# Side-Chain Choices in a Nanobody Against a Four-Helix Bundle

The starting design was a nanobody that laid all three of its binding loops, CDR1, CDR2 and CDR3, across the helical surface of a bacterial four-helix bundle protein. All structures and binding effects described here are computed estimates that only experiments could confirm.

Target sequence: MTRLDKLRSRYLQDSLPVRLGGLAANLARVASFSKHDGHRDAVSATLQESKWFIEWIAADMGRSDSAELVRLQVRLALWQLQASKKWNDDQWRSEIAVQSEQWSQRLLKMSGLVGTVSE

Starting nanobody: EVQLVESGGGLVQPGGSLTLSCAASGFTDPYSDDAWYRQAPGKKRELVAGIMYNGYTYYDDSVKGRFTISRDNAKNSVYLQMNSLRAEDTAVYYCARYHYYRGGVPFEVWGQGTLVTVSS

Predicted starting complex, target first:
């Protein structure tokens, strides 16, 4: 079993809300790491993992939510392509941080996890 | 409730080594991350090292090659191995855990801190 196959198996063991929570966590990581110039490789790896998560979620979503995840996946692919050339552009990284945080909040709302975790 | 308790701080000579521990209790989620921060007198709290839920580790440039973050999920504990310590490593060290299920932004919990003094 490949490392990717193991990741997929582990991820699919989680309920759909928890899987969406994992994707939202990754977008929060991208937002946080993009605020610092030393974290390019971490952002690149997190973007790639997030694209895989979307592939593994989309079939279990309704049509409207699945379309939204596809739009996110296109955005992640563009960021991943751009990162190799634009990482040292502070304005670009700031834009990534803002948009990624917005996506993270949207994904948590979609998951139903906001306000569901007991103290 | 989530609680983090640091231990292992103390006085050590330059070039020495020290291991910090962070014991976590309470709520866990499968995507939480852990990090060590430090704050020297009169300075801002700064990131030292982090370990993501999936095992990916990252370090501030000032500690790369000298410090190692690790985690033992069975003990719900995070460690910072500090080698080749220098006077500038003197600070209060804090562990932090980021949770993603409360409120749409990372919910973070901090420990009380443990003092590391590197002095001749």

Residues are numbered sequentially along each chain, without an antibody numbering scheme. In CDR1, Asp33 formed a salt bridge with target Arg29, while Tyr31 lay against target Tyr11, Val18 and Gly22 and hydrogen-bonded to Asp14. In CDR2, Tyr53 and Asn54 hydrogen-bonded to target Glu49, and Met52 and Tyr58 both touched target Phe33. In CDR3, Tyr100 rested on target Ala25 and Ala28, and Tyr101 on target Gly21 and Leu113. Each variant was compared with the baseline, the best design up to that point.

## CDR3 and the helix face

The first variant combined Y100F and R102W, and its predicted binding improved greatly. Phe100 lay against target Ala28, Arg29, Ser32 and Phe33. Whereas Arg102 had no steady partner, Trp102 covered target Gly21 and Gly22, where the lack of side chains leaves room for a flat ring.

The nanobody also shifted: its framework residues Tyr37 and Leu47 reached target His39 and Gly38, respectively, while its Tyr31 left target Asp14, Val18 and Gly22. This comparison could not divide the credit between the mutations, and both entered the baseline.

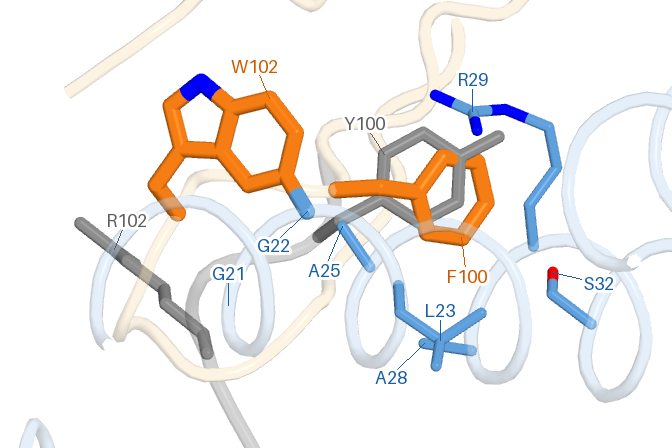
Y100F and R102W near target Gly21, Gly22, Ala28 and Arg29, with the old binder laid onto the new pose, old side chains in gray, new ones in orange and target residues in blue. In every panel, a dashed line is a polar contact in that particular model; the text follows the consensus of the predictions, so the two can differ.

The variant carrying Y98A and F100Y had a far looser modelled grip than the baseline. Binder Tyr98 and Phe100 had both touched target Phe33, so removing one ring and adding a hydroxyl to the other may have disrupted an aromatic cluster. No reliable pose emerged to test that inference, and the pair was discarded.

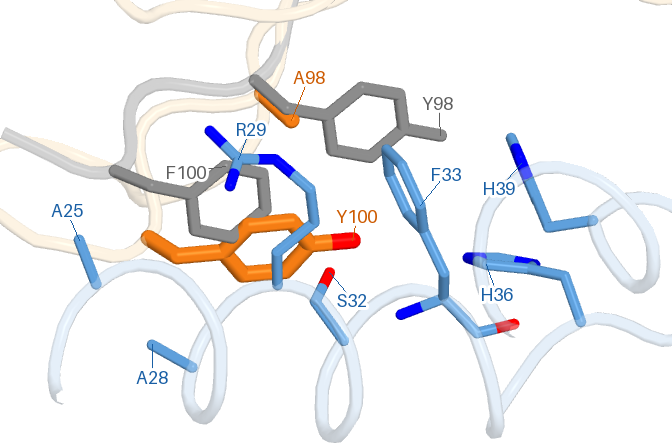
Y98A and F100Y, with the variant laid onto the earlier pose beside target Ala28, Arg29, Ser32 and Phe33.

## The CDR2 edge and the length of CDR3

With Y58V in CDR2, the nanobody was expected to bind far worse. Tyr58 had hydrogen-bonded to His39 in a target loop and packed against that residue, Asp41 and Ala42. Valine kept the latter two contacts but lost His39, presumably because it is short and has no polar group. Tyrosine was retained.

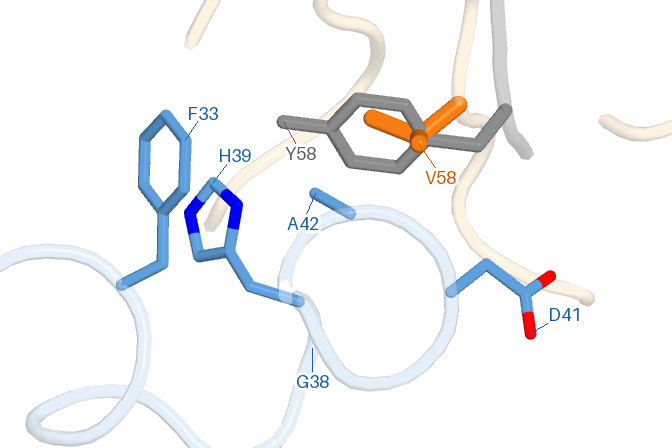
Y58V beside target His39, Asp41 and Ala42.

Taken together, the CDR3 mutations F100M and P106V gave weaker predicted binding. Met100 touched only target Arg29, giving up the ring's contacts with Ala28, Ser32 and Phe33. Val106 kept proline's contact with target Ala28 and added Ser32. A flexible methionine probably covered this surface less well than a ring, although losing proline could also have loosened the loop. Neither mutation was kept.

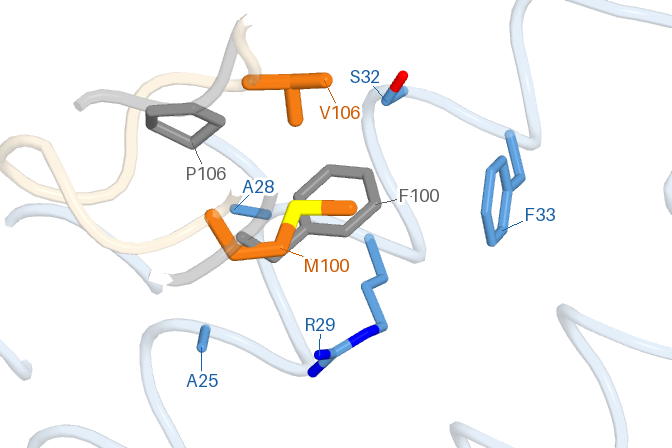
F100M and P106V near target Ala28, Arg29, Ser32 and Phe33.

With F107Y, farther along CDR3, the computed affinity rose. Neither phenylalanine nor tyrosine made a lasting contact with the target here, so the contacts did not explain the gain. An effect on the loop's own conformation was one possibility. Tyr107 joined the baseline.

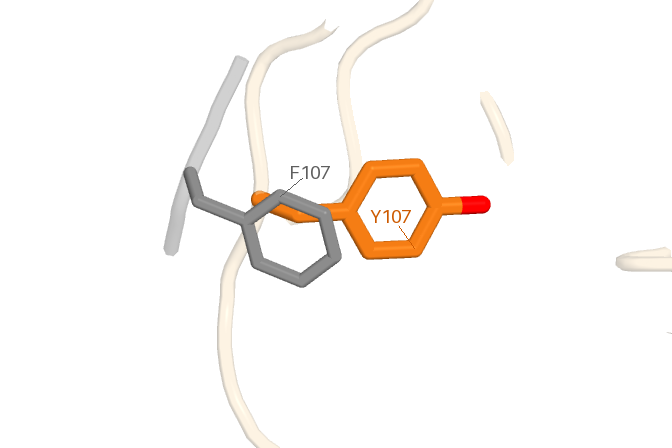
F107Y, with no target residue close enough to be drawn.

## CDR2 and the surface around target Arg29 and Ala42

Predicted binding with Y53D and Y101V worsened sharply. Binder Tyr53 had lain against target Arg29 and hydrogen-bonded to Glu49. Asp53 exchanged these contacts for a salt bridge with Arg29, while Val101 lost tyrosine's marginal contact with target Ala25. Binder Leu47 and Phe100 also lost contact with target His39 and Ala25, respectively.

A new salt bridge thus did not guarantee a gain, perhaps because it cost an aromatic ring and put a negative charge near target Glu49. The baseline stood.

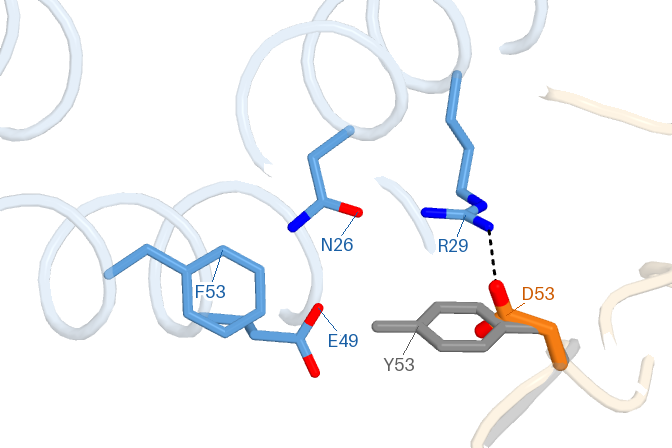
Y53D among target Asn26, Arg29, Glu49 and Phe53.

The M52L variant's modelled grip on the target was tighter than before. Both methionine and leucine rested on target Ala42, so no new contact accounted for the difference. Leucine is similarly hydrophobic but less flexible, and may have filled the space with a smaller loss of freedom. Leu52 was carried forward.

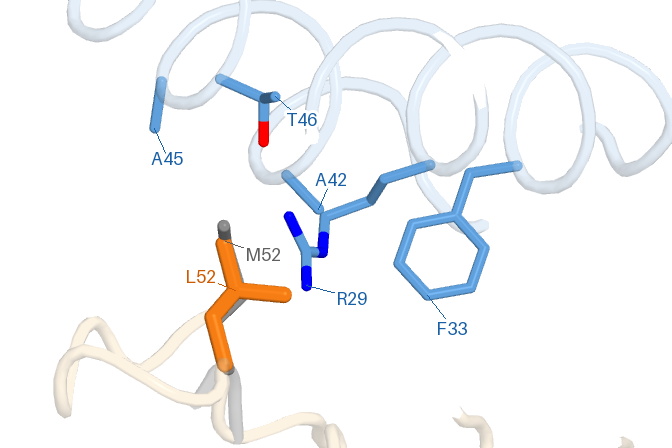
M52L near target Phe33, Ala42, Ala45 and Thr46.

With Y53L and Y101R in place, the nanobody was expected to bind worse. Leu53 only grazed target Arg29 and could not replace tyrosine's hydrogen bond to Glu49. Arg101 found no steady partner where Tyr101 had brushed target Val18 and Ala25. The pose shifted, and binder Trp102 lost target Val18 and Leu108.

The pair was dropped. Both replacements of Tyr53 suggested that its ring and hydroxyl were useful, but each came with a mutation at position 101, so neither isolated its role.

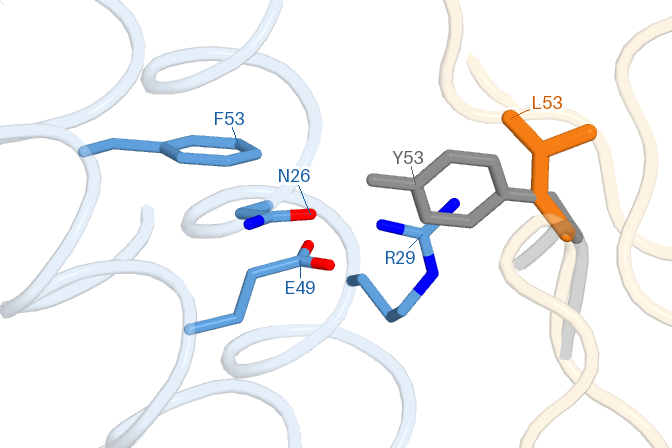
Y53L among target Asn26, Arg29, Glu49 and Phe53.

All told, the Y58K variant was predicted to bind much more weakly. Lysine lay against target Phe33 and His39, but lacked tyrosine's hydrogen bond to His39 and its packing against Asp41 and Ala42. No salt bridge formed with target Asp41 despite the complementary charge. The nanobody moved, gaining some contacts elsewhere while its Leu47 and Leu52 left target Gly38 and Ala42. Tyr58 stayed.

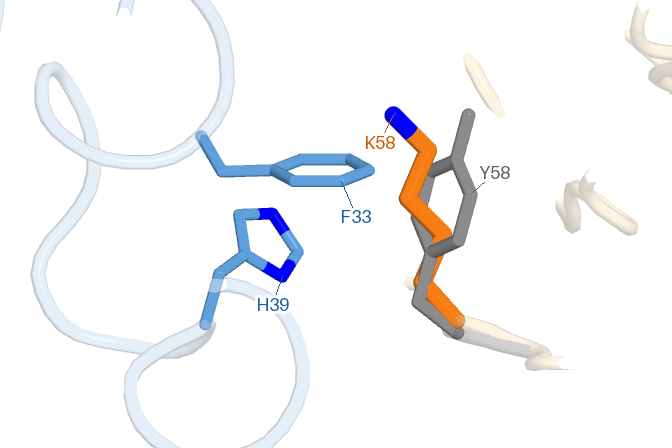
Y58K beside target Phe33 and His39, with the old binder laid onto the new pose.

## The patch from target Ala25 to Phe33

With F100T, the computed affinity fell steeply. In the baseline, Phe100 spanned target Ala25, Ala28, Arg29, Ser32 and Phe33, about two turns of helix. Threonine reached only Ala28. A small, partly polar side chain apparently could not substitute for the broad nonpolar ring, and the mutation was rejected.

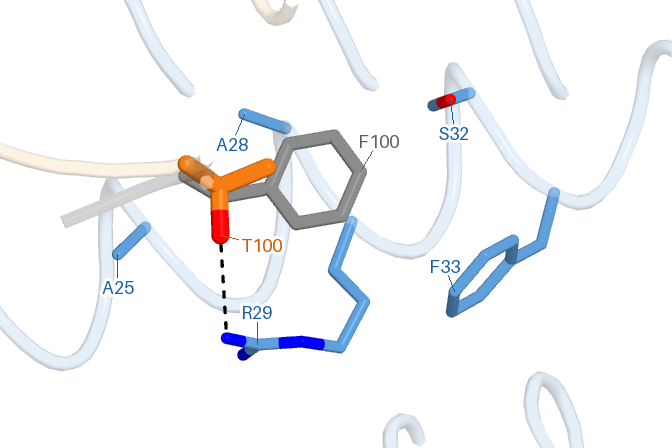
F100T against target Ala25, Ala28, Arg29, Ser32 and Phe33.

Binding with D33L in CDR1 and Y98F in CDR3 was predicted to worsen greatly. Binder Asp33 had packed against target Arg29 and Phe33 and paired with the arginine's charge, while binder Tyr98 had touched Phe33. The variant could not be placed reliably, leaving its contacts unknown. Leucine's inability to form the salt bridge was a plausible cause, although the missing hydroxyl at position 98 may also have mattered. Neither mutation was adopted.

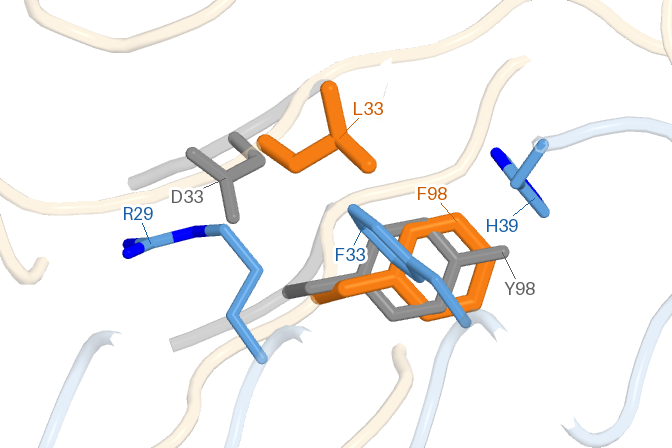
D33L and Y98F, with the variant laid onto the earlier pose near target Arg29, Phe33 and His39.

The F100Y variant's modelled grip was far looser than the baseline's. Tyrosine kept most of phenylalanine's contacts and added a hydrogen bond to target Ser32, but lost Phe33. Binder Trp102 also lost target Leu108.

The two designs differed by a single hydroxyl. Accommodating it may have displaced the ring, or cost more in lost hydration than the hydrogen bond returned. Phe100 was retained, and the result suggested that Y100F had contributed to the first variant's gain.

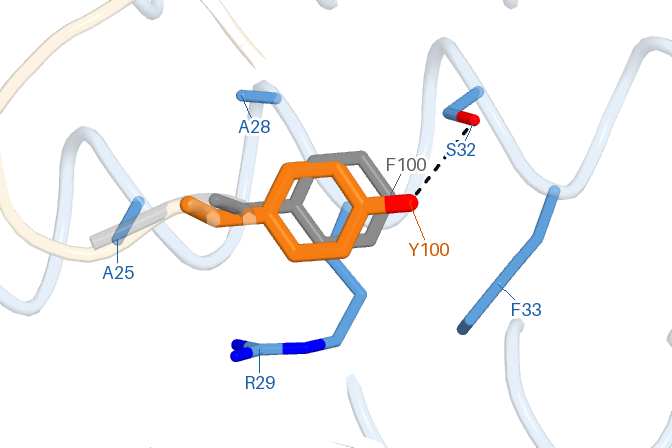
F100Y against target Ala25, Ala28, Arg29, Ser32 and Phe33.

With F100W and W102I in place, the nanobody was expected to bind worse. Trp100 touched the same target residues as Phe100. Ile102, however, reached only target Gly21, whereas Trp102 had also covered Val18, Leu108 and Leu113. Reduced coverage of this hydrophobic patch was the likelier explanation, though a penalty for the larger ring at position 100 could not be excluded. The baseline was unchanged.

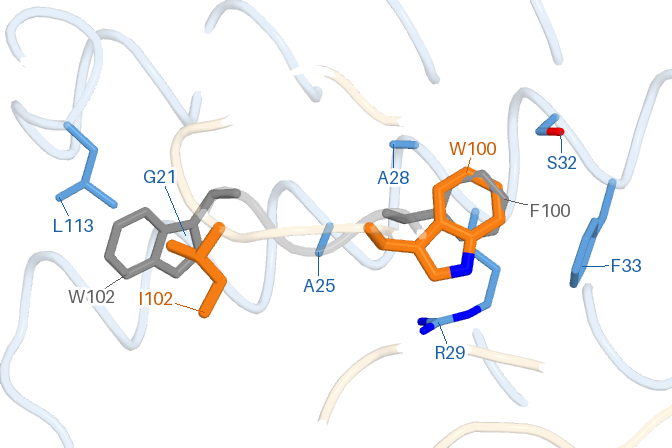
F100W and W102I near target Gly21, Ala25, Arg29, Phe33 and Leu113.

## The flanks at target His39 and Gly21

Overall, the Y58H variant was predicted to bind much more weakly. Histidine preserved the hydrogen bond to target His39 and the contact with Ala42, but no longer packed against His39 or Asp41. The hydrogen bond therefore seemed insufficient without the surface of the larger ring, and tyrosine was kept.

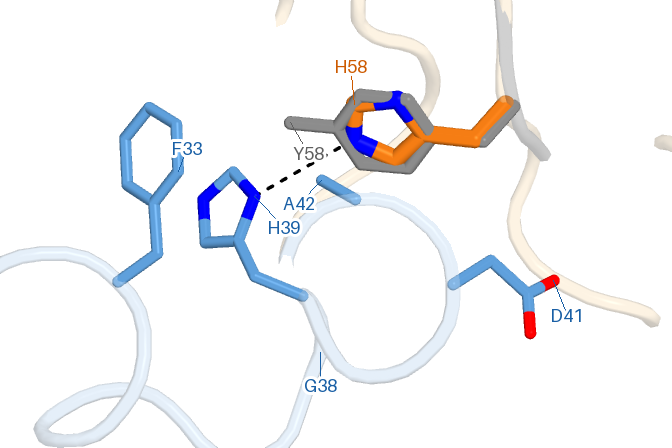
Y58H beside target His39, Asp41 and Ala42.

With Y58V, now tested on a baseline containing Leu52 and Tyr107, the computed affinity again fell steeply. Valine once more touched target Asp41 and Ala42 and missed His39. Binder Lys64 gained a salt bridge with target Asp41, but binder Asp33, Leu47 and Leu52 lost their respective contacts with target Phe33, Gly38 and Ala42. The intervening mutations had not made Tyr58 dispensable, and it remained.

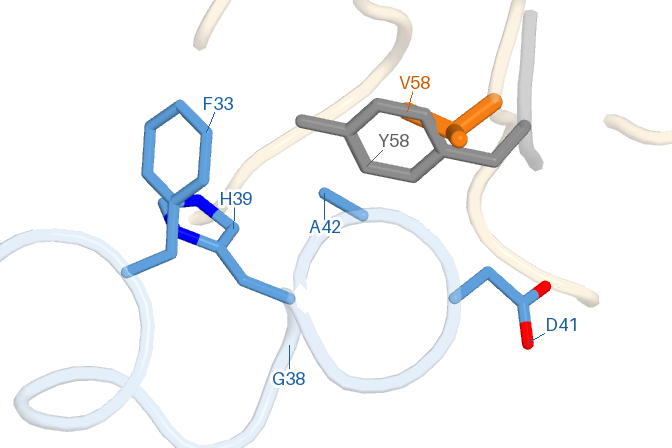
Y58V on the later baseline, near target Phe33, Gly38, His39, Asp41 and Ala42.

Predicted binding with Y98A and W102S worsened greatly. Binder Tyr98 had touched target Phe33, and binder Trp102 had covered the patch around target Gly21, but neither small replacement made a steady contact. The pose shifted, and despite some new contacts, binder Asp33 lost its packing against target Arg29 and Phe33, and binder Tyr37 its hydrogen bond to target His39. Removing both rings probably deprived CDR3 of support, although their separate shares were unknown. The pair was discarded.

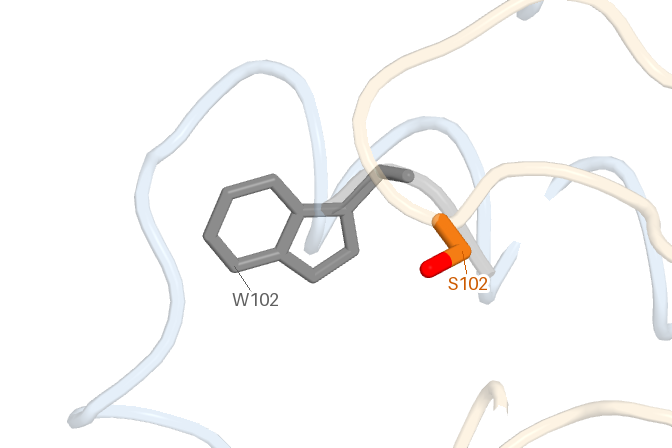
W102S, with the old binder laid onto the new pose and no target residue close enough to be drawn.

## The interface as a whole

The best design of the series carried M52L, Y100F, R102W and F107Y. It was predicted to bind far better than the starting nanobody, and its interface was modelled with confidence.

Final nanobody: EVQLVESGGGLVQPGGSLTLSCAASGFTDPYSDDAWYRQAPGKKRELVAGILYNGYTYYDDSVKGRFTISRDNAKNSVYLQMNSLRAEDTAVYYCARYHFYWGGVPYEVWGQGTLVTVSS

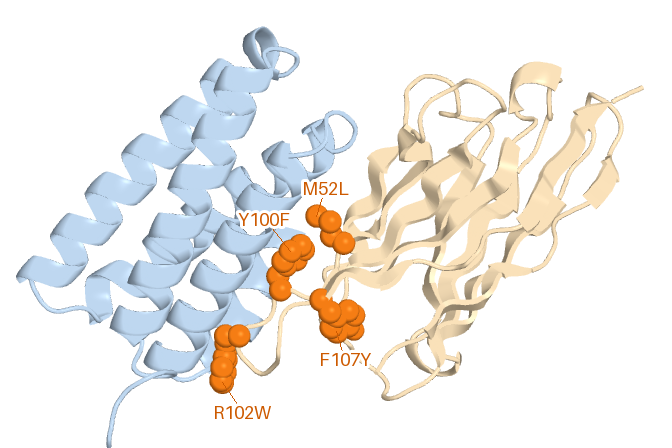
The final complex, with the target in pale blue, the binder in pale orange and the side chains that differ from the start as orange spheres.

The predictions favored three aromatic anchors on the binder: a nonpolar phenylalanine at position 100 against the target helix from Ala25 to Phe33, a tyrosine at position 58 that both packed against and hydrogen-bonded to target His39, and a broad tryptophan at position 102 over target Val18, Gly21, Leu108 and Leu113. Single mutations supported the first two, whereas the evidence for tryptophan came from pairs. Leucine at position 52 and tyrosine at position 107 were each favored for reasons the contacts did not reveal.

Around these anchors, the preferred design matched target Arg29 with Asp33, target Glu49 with Tyr53 and Asn54, and target Phe33 with Tyr98, although none of these binder residues was tested alone. The predictions argued against shrinking the anchors, adding a hydroxyl at position 100, or giving up aromatic packing in exchange for a new hydrogen bond or salt bridge.